User: A tyrosine on one of the target's helices stands out in this site, among alanines, leucines and arginines. The target is an antitoxin Xre/MbcA/ParS-like toxin-binding domain-containing protein from Pseudomonadota, and the binder is a nanobody.

Target: MTTVSGIKPQTTDRALLGKAVVNAGKAMGLTQADVAEIVGRNRSGLIRDGIGPSSKAGELALLLIRLYRSVYALVGGDEDAMQHWLNTENRYFSDVPRELVRSAEGLVRVLYYLDAMRGKI

Starting nanobody: QVQLQESGGGLVQAGGSLRLSCAASGSISSLDDMGWYRQAPGKEREFVATITYGDITNYADSVKGRFTISRDNAKNTVYLQMNSLKPEDTAVYYCAVWSISSIRGGGGPDYWGQGTQVTVSS

A model of the two together, with the target as the first chain:
């Protein structure tokens, strides 16, 4: 007898977030190892088990996905342009954004800049 | 796979308020981001607001303090409360969804609504 409720466990959300953050990282030129380091997970655990959305790693993963979306908007959706932007020293930061986002503080700095750019008019 | 239906637009005097709604149907997840864009005549579509998992919000500078985005996940509906409206807010407002399952090399909004007109008279 098939149950009518059809339980959808939280593990579906874990898998979705884990896949999404790896894909966002790839689009930005970040390896799976880079993504794992940024979110505070080991690479094999990230790939195998995903990330719980309400965990600390989940919060960082959502910020990294937001970074991807913000850079996409800035450069018009070209992956090469996204990677170029991330790898090029930015005068506002006096630093390379890809290196800044390796720390939570740097990630937030870059996100704040991108939000300000999006909010201008 | 996701259909978006906006409602709540209309004509309002400057200083007034409107509340827009956007109902999402189909394959939508609480992990998806939802948001609002707007397009005034002769202008490019511009960002207004987003809401993400955990109800984290972001706003365009031009609407901060006047507009509030919120979401009811049980109804798969996002709202935009627009207060202290100005003639400059006149535009077609579009609901947008970024699907978490569609993240790959094309990262803009994956789905758009048909738009709802907001007209603010002076």
């Amino acid at each position: 007898m098939t149950t009518v409720s059809g339980i959808k466990p939280q593990t579906t959300d874990r898998a979705l977030l884990g896949k999404a953050v790896v894909n966002a990282g790839k689009a930005m030129g970040l390896t799976q190892a880079d993504v794992a380091e940024i979110v505070g997970r080991n690479r094999s655990g990230l790939i195998r088990d995903g990330i719980g959305p309400s965990s600390k790693a989940g919060e960082l993963a959502l910020l990294l996905i937001r970074l991807y979306r913000s850079v996409y908007a800035l450069v018009g959706g070209d992956e090469d342009a996204m990677q170029h932007w991330l790898n090029t020293e930015n005068r506002y930061f006096s630093d390379v954004p890809r290196e800044l986002v390796r720390s939570a503080e740097g990630l937030v700095r870059v996100l704040y800049y991108l939000d300000a750019m999006r909010g201008k008019i | 796979q996701v259909q978006l239906q906006e409602s709540g637009g209309g004509l309002v005097q400057a200083g007034g308020s409107l509340r827009l709604s956007c109902a999402a149907s189909g394959s939508i997840s609480s992990l998806d981001d939802m948001g609002w864009y707007r397009q005034a005549p002769g202008k490019e579509r511009e960002f207004v607001a987003t809401i993400t998992y955990g109800d984290i919000t972001n706003y365009a500078d031009s609407v901060k303090g006047r507009f509030t985005i919120s979401r009811d996940n049980a109804k798969n509906t996002v709202y935009l409360q627009m207060n202290s409206l100005k003639p400059e807010d006149t535009a077609v407002y579009y609901c947008a969804v970024w699907s978490i399952s569609s993240i790959r090399g094309g990262g803009g909004p994956d789905y758009w609504g048909q738009g709802t007109q907001v007209t603010v008279s002076s």

How do they meet?

Reply: That tyrosine, target Y68, hydrogen-bonds to the backbone of G106 and G107 in the binder's CDR3 loop. Binder I103 rests against target A20, N23, A24, I65 and Y68, and binder I100 against L16 and A20. Target R69 meets binder D33 and W98, while target P53 meets binder L31 and Y53. Numbering is sequential along each chain, not by an antibody scheme.

Every structure and outcome here comes from computed predictions, not measurement.

User: What does G107S do in the binder's CDR3?

Reply: It is predicted to impair binding severely. The glycine's backbone bonds to target Y68, whereas with serine the nanobody cannot be placed reliably. The loop may need glycine's small size or its freedom to bend.

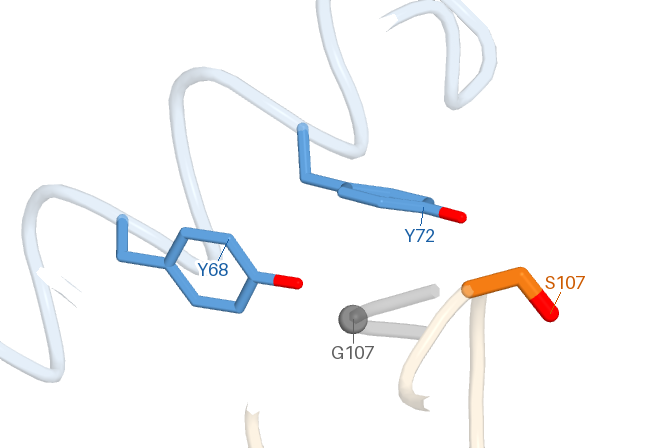
G107S is shown near target Y68 and Y72, with the old residue gray, the new one orange and the target's residues blue. Throughout, dashed lines are the polar contacts of just the one model drawn; the text counts only contacts that most of the models share.

User: And G105L, in the same loop?

Reply: This design ranks worse than the start. G105 only grazes target Y68 and E79, yet leucine leaves the binding arrangement uncertain. With so little contact to lose, a disturbed loop shape is a plausible cause.

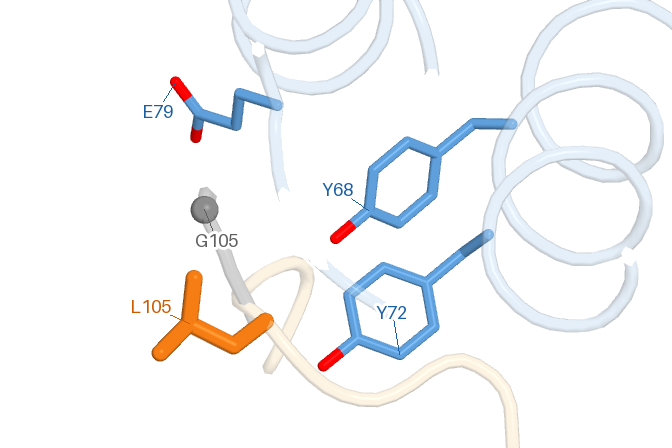
G105L is shown with target Y68, Y72 and E79.

User: What about S99L, earlier in CDR3?

Reply: It ranks better and becomes the working design. Serine and leucine both just brush target R69, and a backbone hydrogen bond between binder D61 and target G119 disappears. The contacts do not explain the gain.

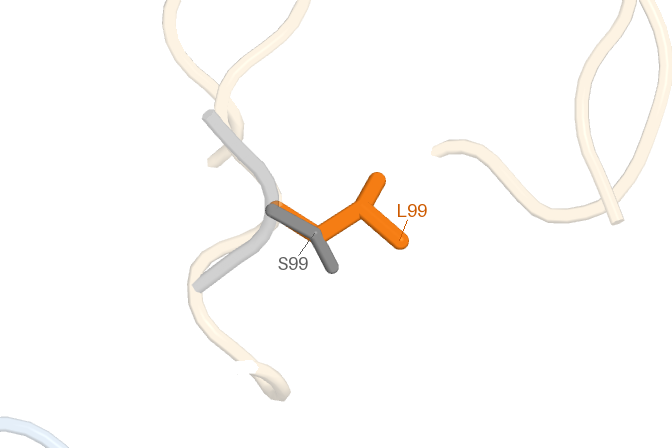
S99L is shown, with no target residue near enough to draw.

User: How does N58K fare in CDR2?

Reply: It is predicted to be tolerated, ranking about level, and is not carried forward. Asparagine hydrogen-bonds to target D115. Lysine forms a salt bridge with that aspartate but also brings its positive charge near target R66, so attraction and repulsion may cancel.

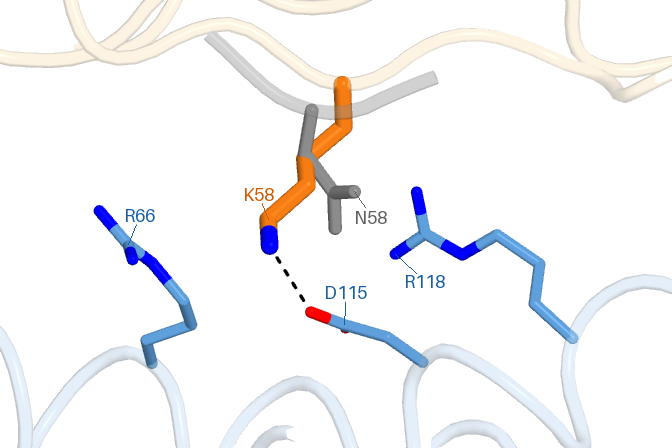
N58K is shown with target R66, D115 and R118.

User: And N58S?

Reply: Serine is predicted to impair binding, so N58 stays. The hydrogen bond to target D115 gives way to faint contact with D115 and R66. Serine is probably too short to engage the aspartate as asparagine and lysine do.

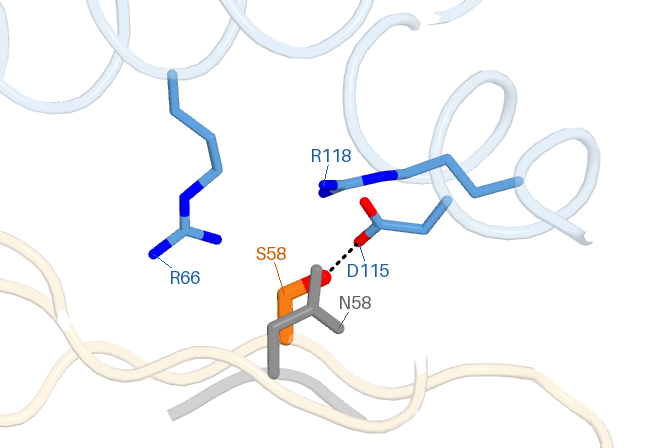
N58S appears beside target R66, D115 and R118.

User: What happens with G107I in CDR3?

Reply: It ranks far below the working design. In place of glycine's backbone bond to target Y68, there is no dependable model of the complex. Both a small polar side chain and a branched nonpolar one fare badly, suggesting that having a side chain at all is the difficulty.

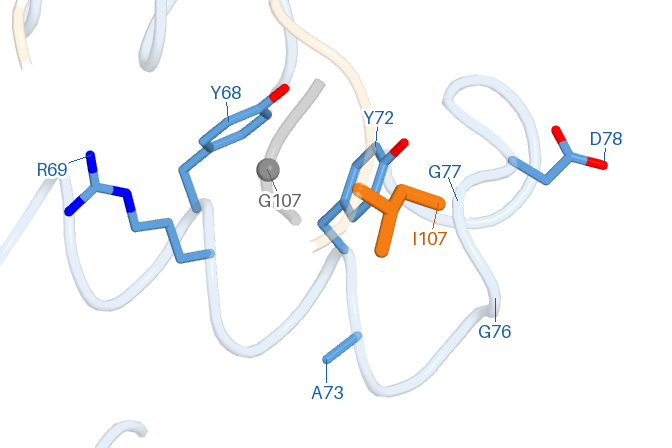
G107I is laid onto the earlier design's pose, beside target Y68, R69, Y72 and A73.

User: How about I103N, also in CDR3?

Reply: That edit is predicted to be very damaging. In the working design, I103 lies against target A20, N23, A24 and Y68, and its backbone bonds to Y68. With asparagine, no convincing placement emerges. An amide is costly to take out of water and likely suits this largely nonpolar patch poorly.

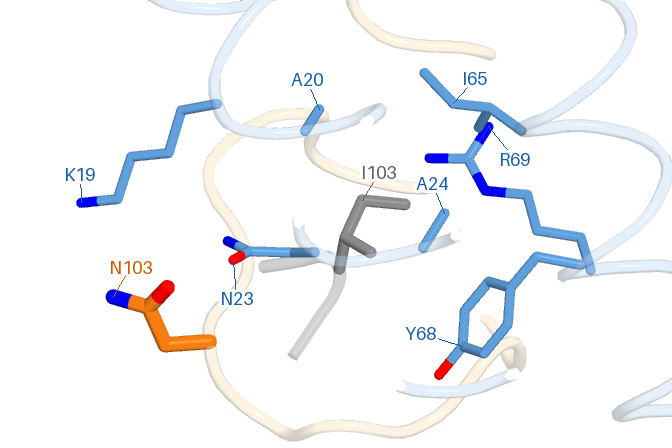
I103N is overlaid on the earlier design's pose, near target A20, N23, A24 and Y68.

User: What if S29T in CDR1 comes together with G107N?

Reply: The pair ranks far worse. Binder position 29 skims target D13 and L16 either way. N107 trades the backbone bond to target Y68 for packing and a hydrogen bond with Y72. Binder R104 gains contacts, but binder N58 loses target D115 and binder W98 loses its packing on R69. The other edits at 107 make G107N the suspect, though this design cannot separate the two.

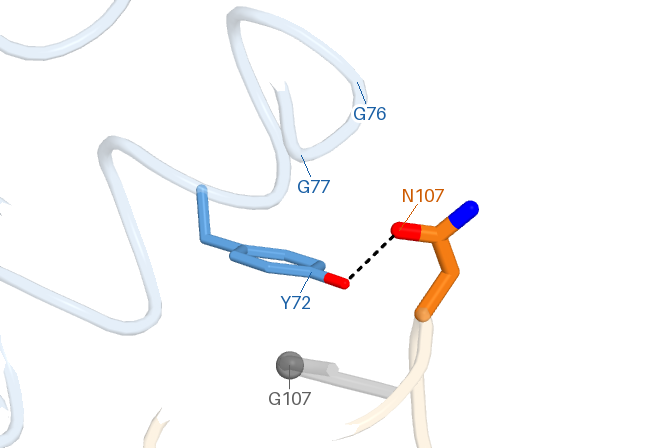
G107N is shown near target Y72, G76 and G77, with the old binder laid onto the new pose.

User: What does R104N do in CDR3?

Reply: It is predicted to improve binding, and it joins S99L in the working design. Arginine rests on target N23 but sits near the similarly positive target K26. Neutral asparagine keeps the N23 contact and presumably relieves the repulsion. The backbone bond from binder D61 to target G119 also returns.

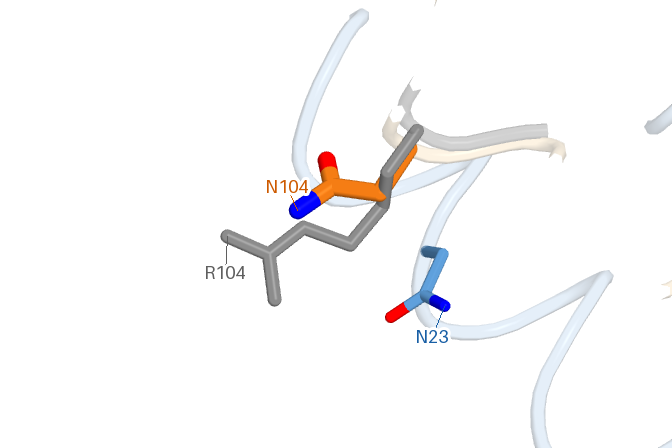
R104N is shown with target N23.

User: And G108M, further along that loop?

Reply: The design ranks much worse. G108 lightly touches target Y72, while methionine finds no consistent partner. The backbone bonds from binder G107 to target Y68 and from binder D61 to target G119 both vanish, so the added bulk may distort the loop.

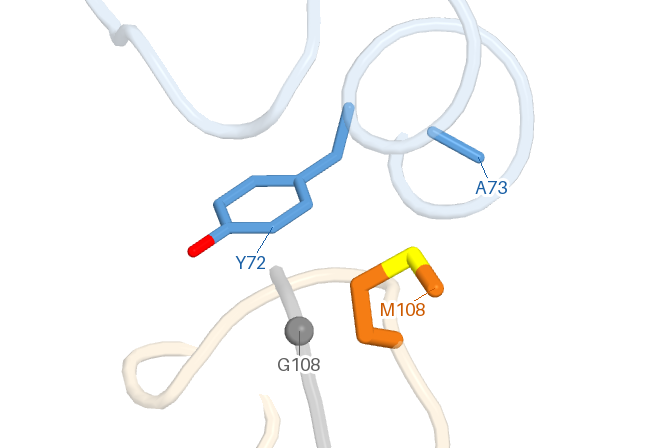
G108M appears with target Y72 and A73.

User: In CDR2, how does Y53N fare?

Reply: It is predicted to impair binding greatly. Binder Y53 lies against target P53 and L62 and hydrogen-bonds to S54. Asparagine hardly reaches L62, the nanobody shifts, and binder N58 loses its bond to target D115. The ring appears to help seat the binder.

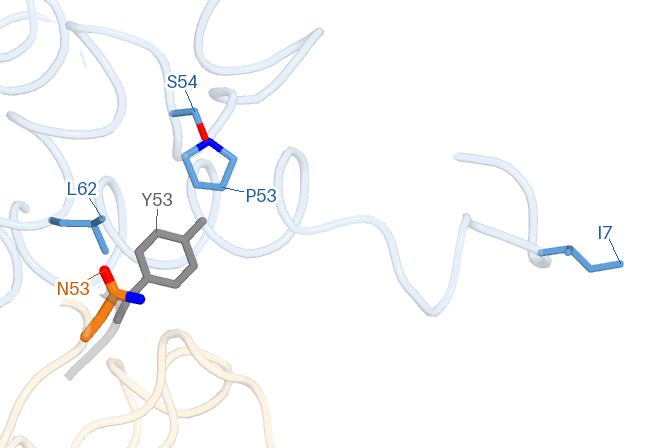
Y53N is shown with target I7, P53, S54 and L62.

User: What about I103P in CDR3?

Reply: Proline ranks far worse. Isoleucine's contacts with target A20, N23, A24 and Y68 dwindle to a slight touch on Y68, and binder positions 103 and 107 both lose their backbone bonds to it. Proline constrains the backbone and, like asparagine, probably cannot supply the nonpolar bulk this patch favors.

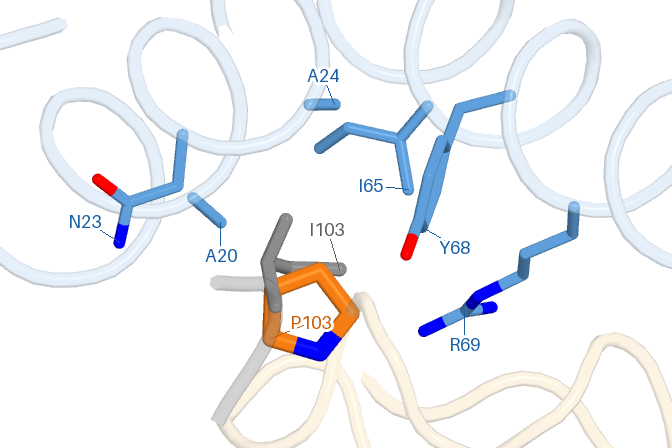
I103P is shown near target A20, N23, A24, I65 and Y68.

User: How does Y53I compare with the working design?

Reply: It ranks worse. Isoleucine keeps the packing on target L62 but gives up P53 and the bond to S54. A new hydrogen bond from binder Y37 to target R118 apparently does not make up for that.

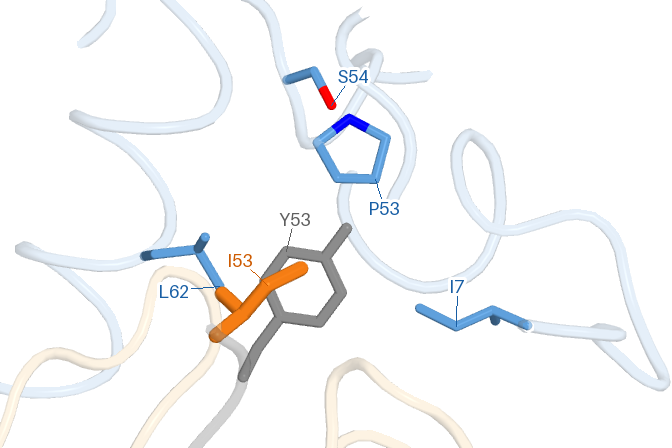
Y53I appears beside target I7, P53, S54 and L62.

User: And Y53F?

Reply: Phenylalanine is predicted to be tolerated, with essentially no change in rank, and the working design keeps tyrosine. The ring still covers target P53 and L62 without the bond to S54, which suggests that it matters more than the hydroxyl.

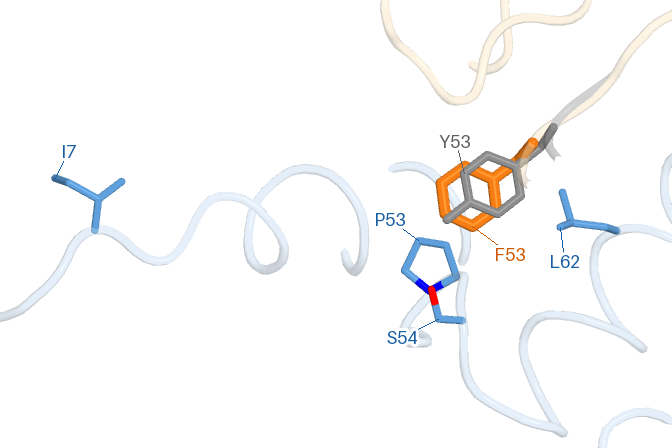
Y53F is drawn with target I7, P53, S54 and L62.

User: What does L31A do in CDR1?

Reply: It is predicted to be highly damaging. Leucine nestles against target D13 and P53, and with alanine the complex has no trustworthy arrangement. A lone methyl group likely cannot fill that space.

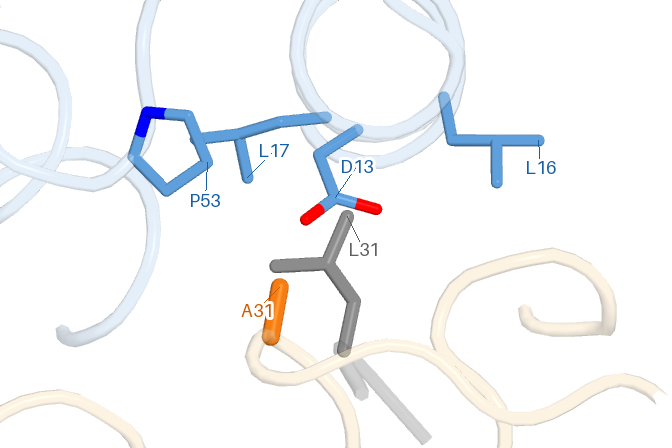
L31A is shown with target D13, L16, L17 and P53.

User: How about Y53L in CDR2?

Reply: Leucine is predicted to impair binding. Like isoleucine, it holds target L62 but loses P53 and S54, although binder S29 gains a bond to target D13 and binder I100 reaches L17. Of the side chains tried here, only the aromatic ones seem able to span both P53 and L62 on the target.

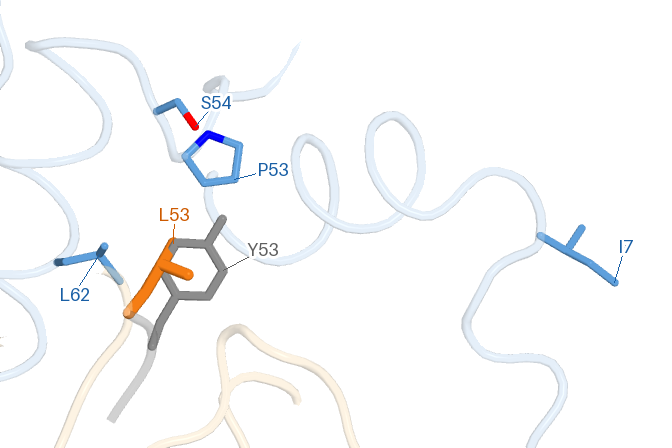
Y53L is pictured with target I7, P53, S54 and L62.

User: What comes of S30G with L31Y in CDR1?

Reply: Together they rank worse. The faint contact at binder position 30 moves from target D13 to I7. Y31 keeps leucine's partners, D13 and P53, and adds I7, but binder Y53 loses target P53 and S54. The larger residue may crowd Y53, though neither edit is tried alone.

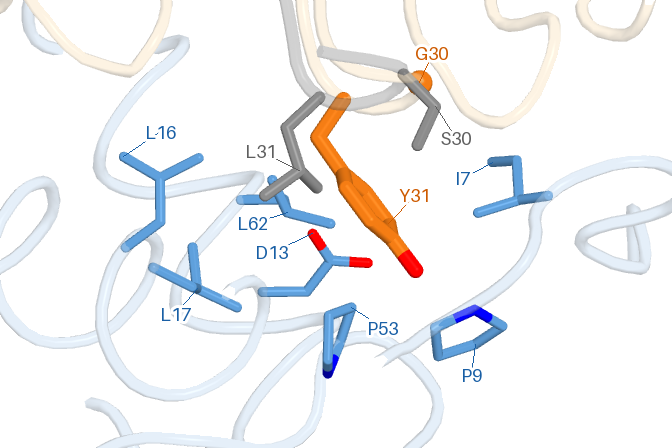
L31Y and S30G are shown near target I7, D13, L16, P53 and L62.

User: And T52S in CDR2 with S102N in CDR3?

Reply: This pair is predicted to be advantageous, and both edits enter the working design. Neither position has a stable target contact before or after, and the hydrogen bonds from binder Y53 to target S54 and from binder D61 to target G119 drop out. The contacts offer no explanation, and neither edit can be credited separately.

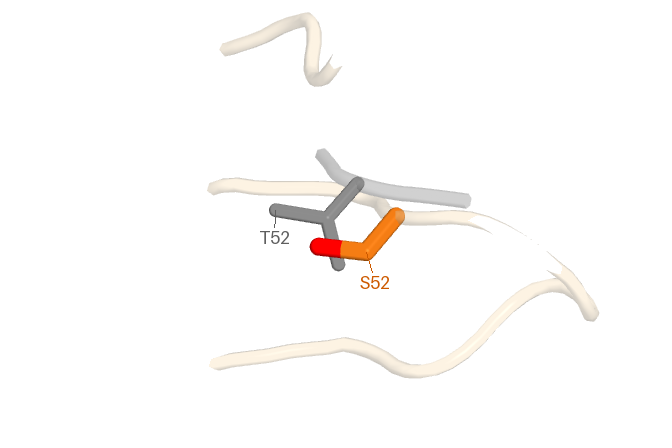
T52S is shown, with no target residue close enough to include.

User: Which design is best overall, and what does this target want from a binder?

Reply: The best carries T52S, S99L, S102N and R104N. It ranks far better than the start, and its interface is predicted with confidence.

Final nanobody: QVQLQESGGGLVQAGGSLRLSCAASGSISSLDDMGWYRQAPGKEREFVATISYGDITNYADSVKGRFTISRDNAKNTVYLQMNSLKPEDTAVYYCAVWLISNINGGGGPDYWGQGTQVTVSS

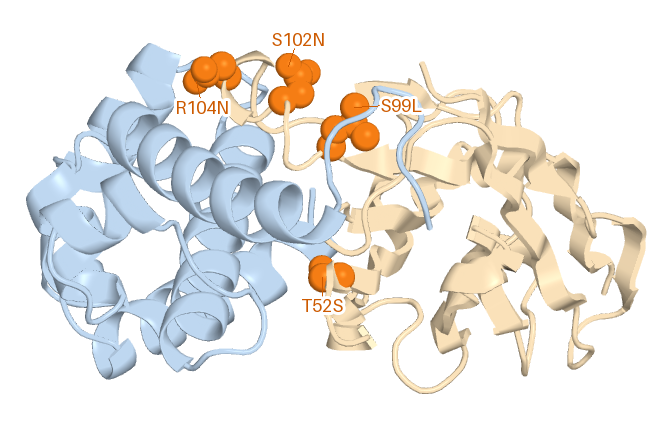
The whole final complex shows the target in pale blue, the binder in pale orange and the side chains changed from the start as orange spheres.

The predictions favor well-fitted nonpolar side chains at the binder's main contacts: isoleucine at 103 against target A20, N23, A24 and Y68, leucine at 31 against target D13, L16 and P53, and an aromatic ring at 53 across target P53 and L62. They also favor glycine at binder positions 105, 107 and 108, with the G107 backbone bonded to target Y68.

Around these, binder position 58 does best with a polar side chain that reaches target D115, and 104 does better with neutral asparagine than with a positive charge near target K26. Binder D33 and W98 on target R69, binder I100 on L16 and A20, and binder F47 on R118 complete the modelled interface, though no edit tests them. The predictions argue against adding side chains to those glycines, shrinking L31 or N58, removing the ring at 53, and putting asparagine or proline at 103.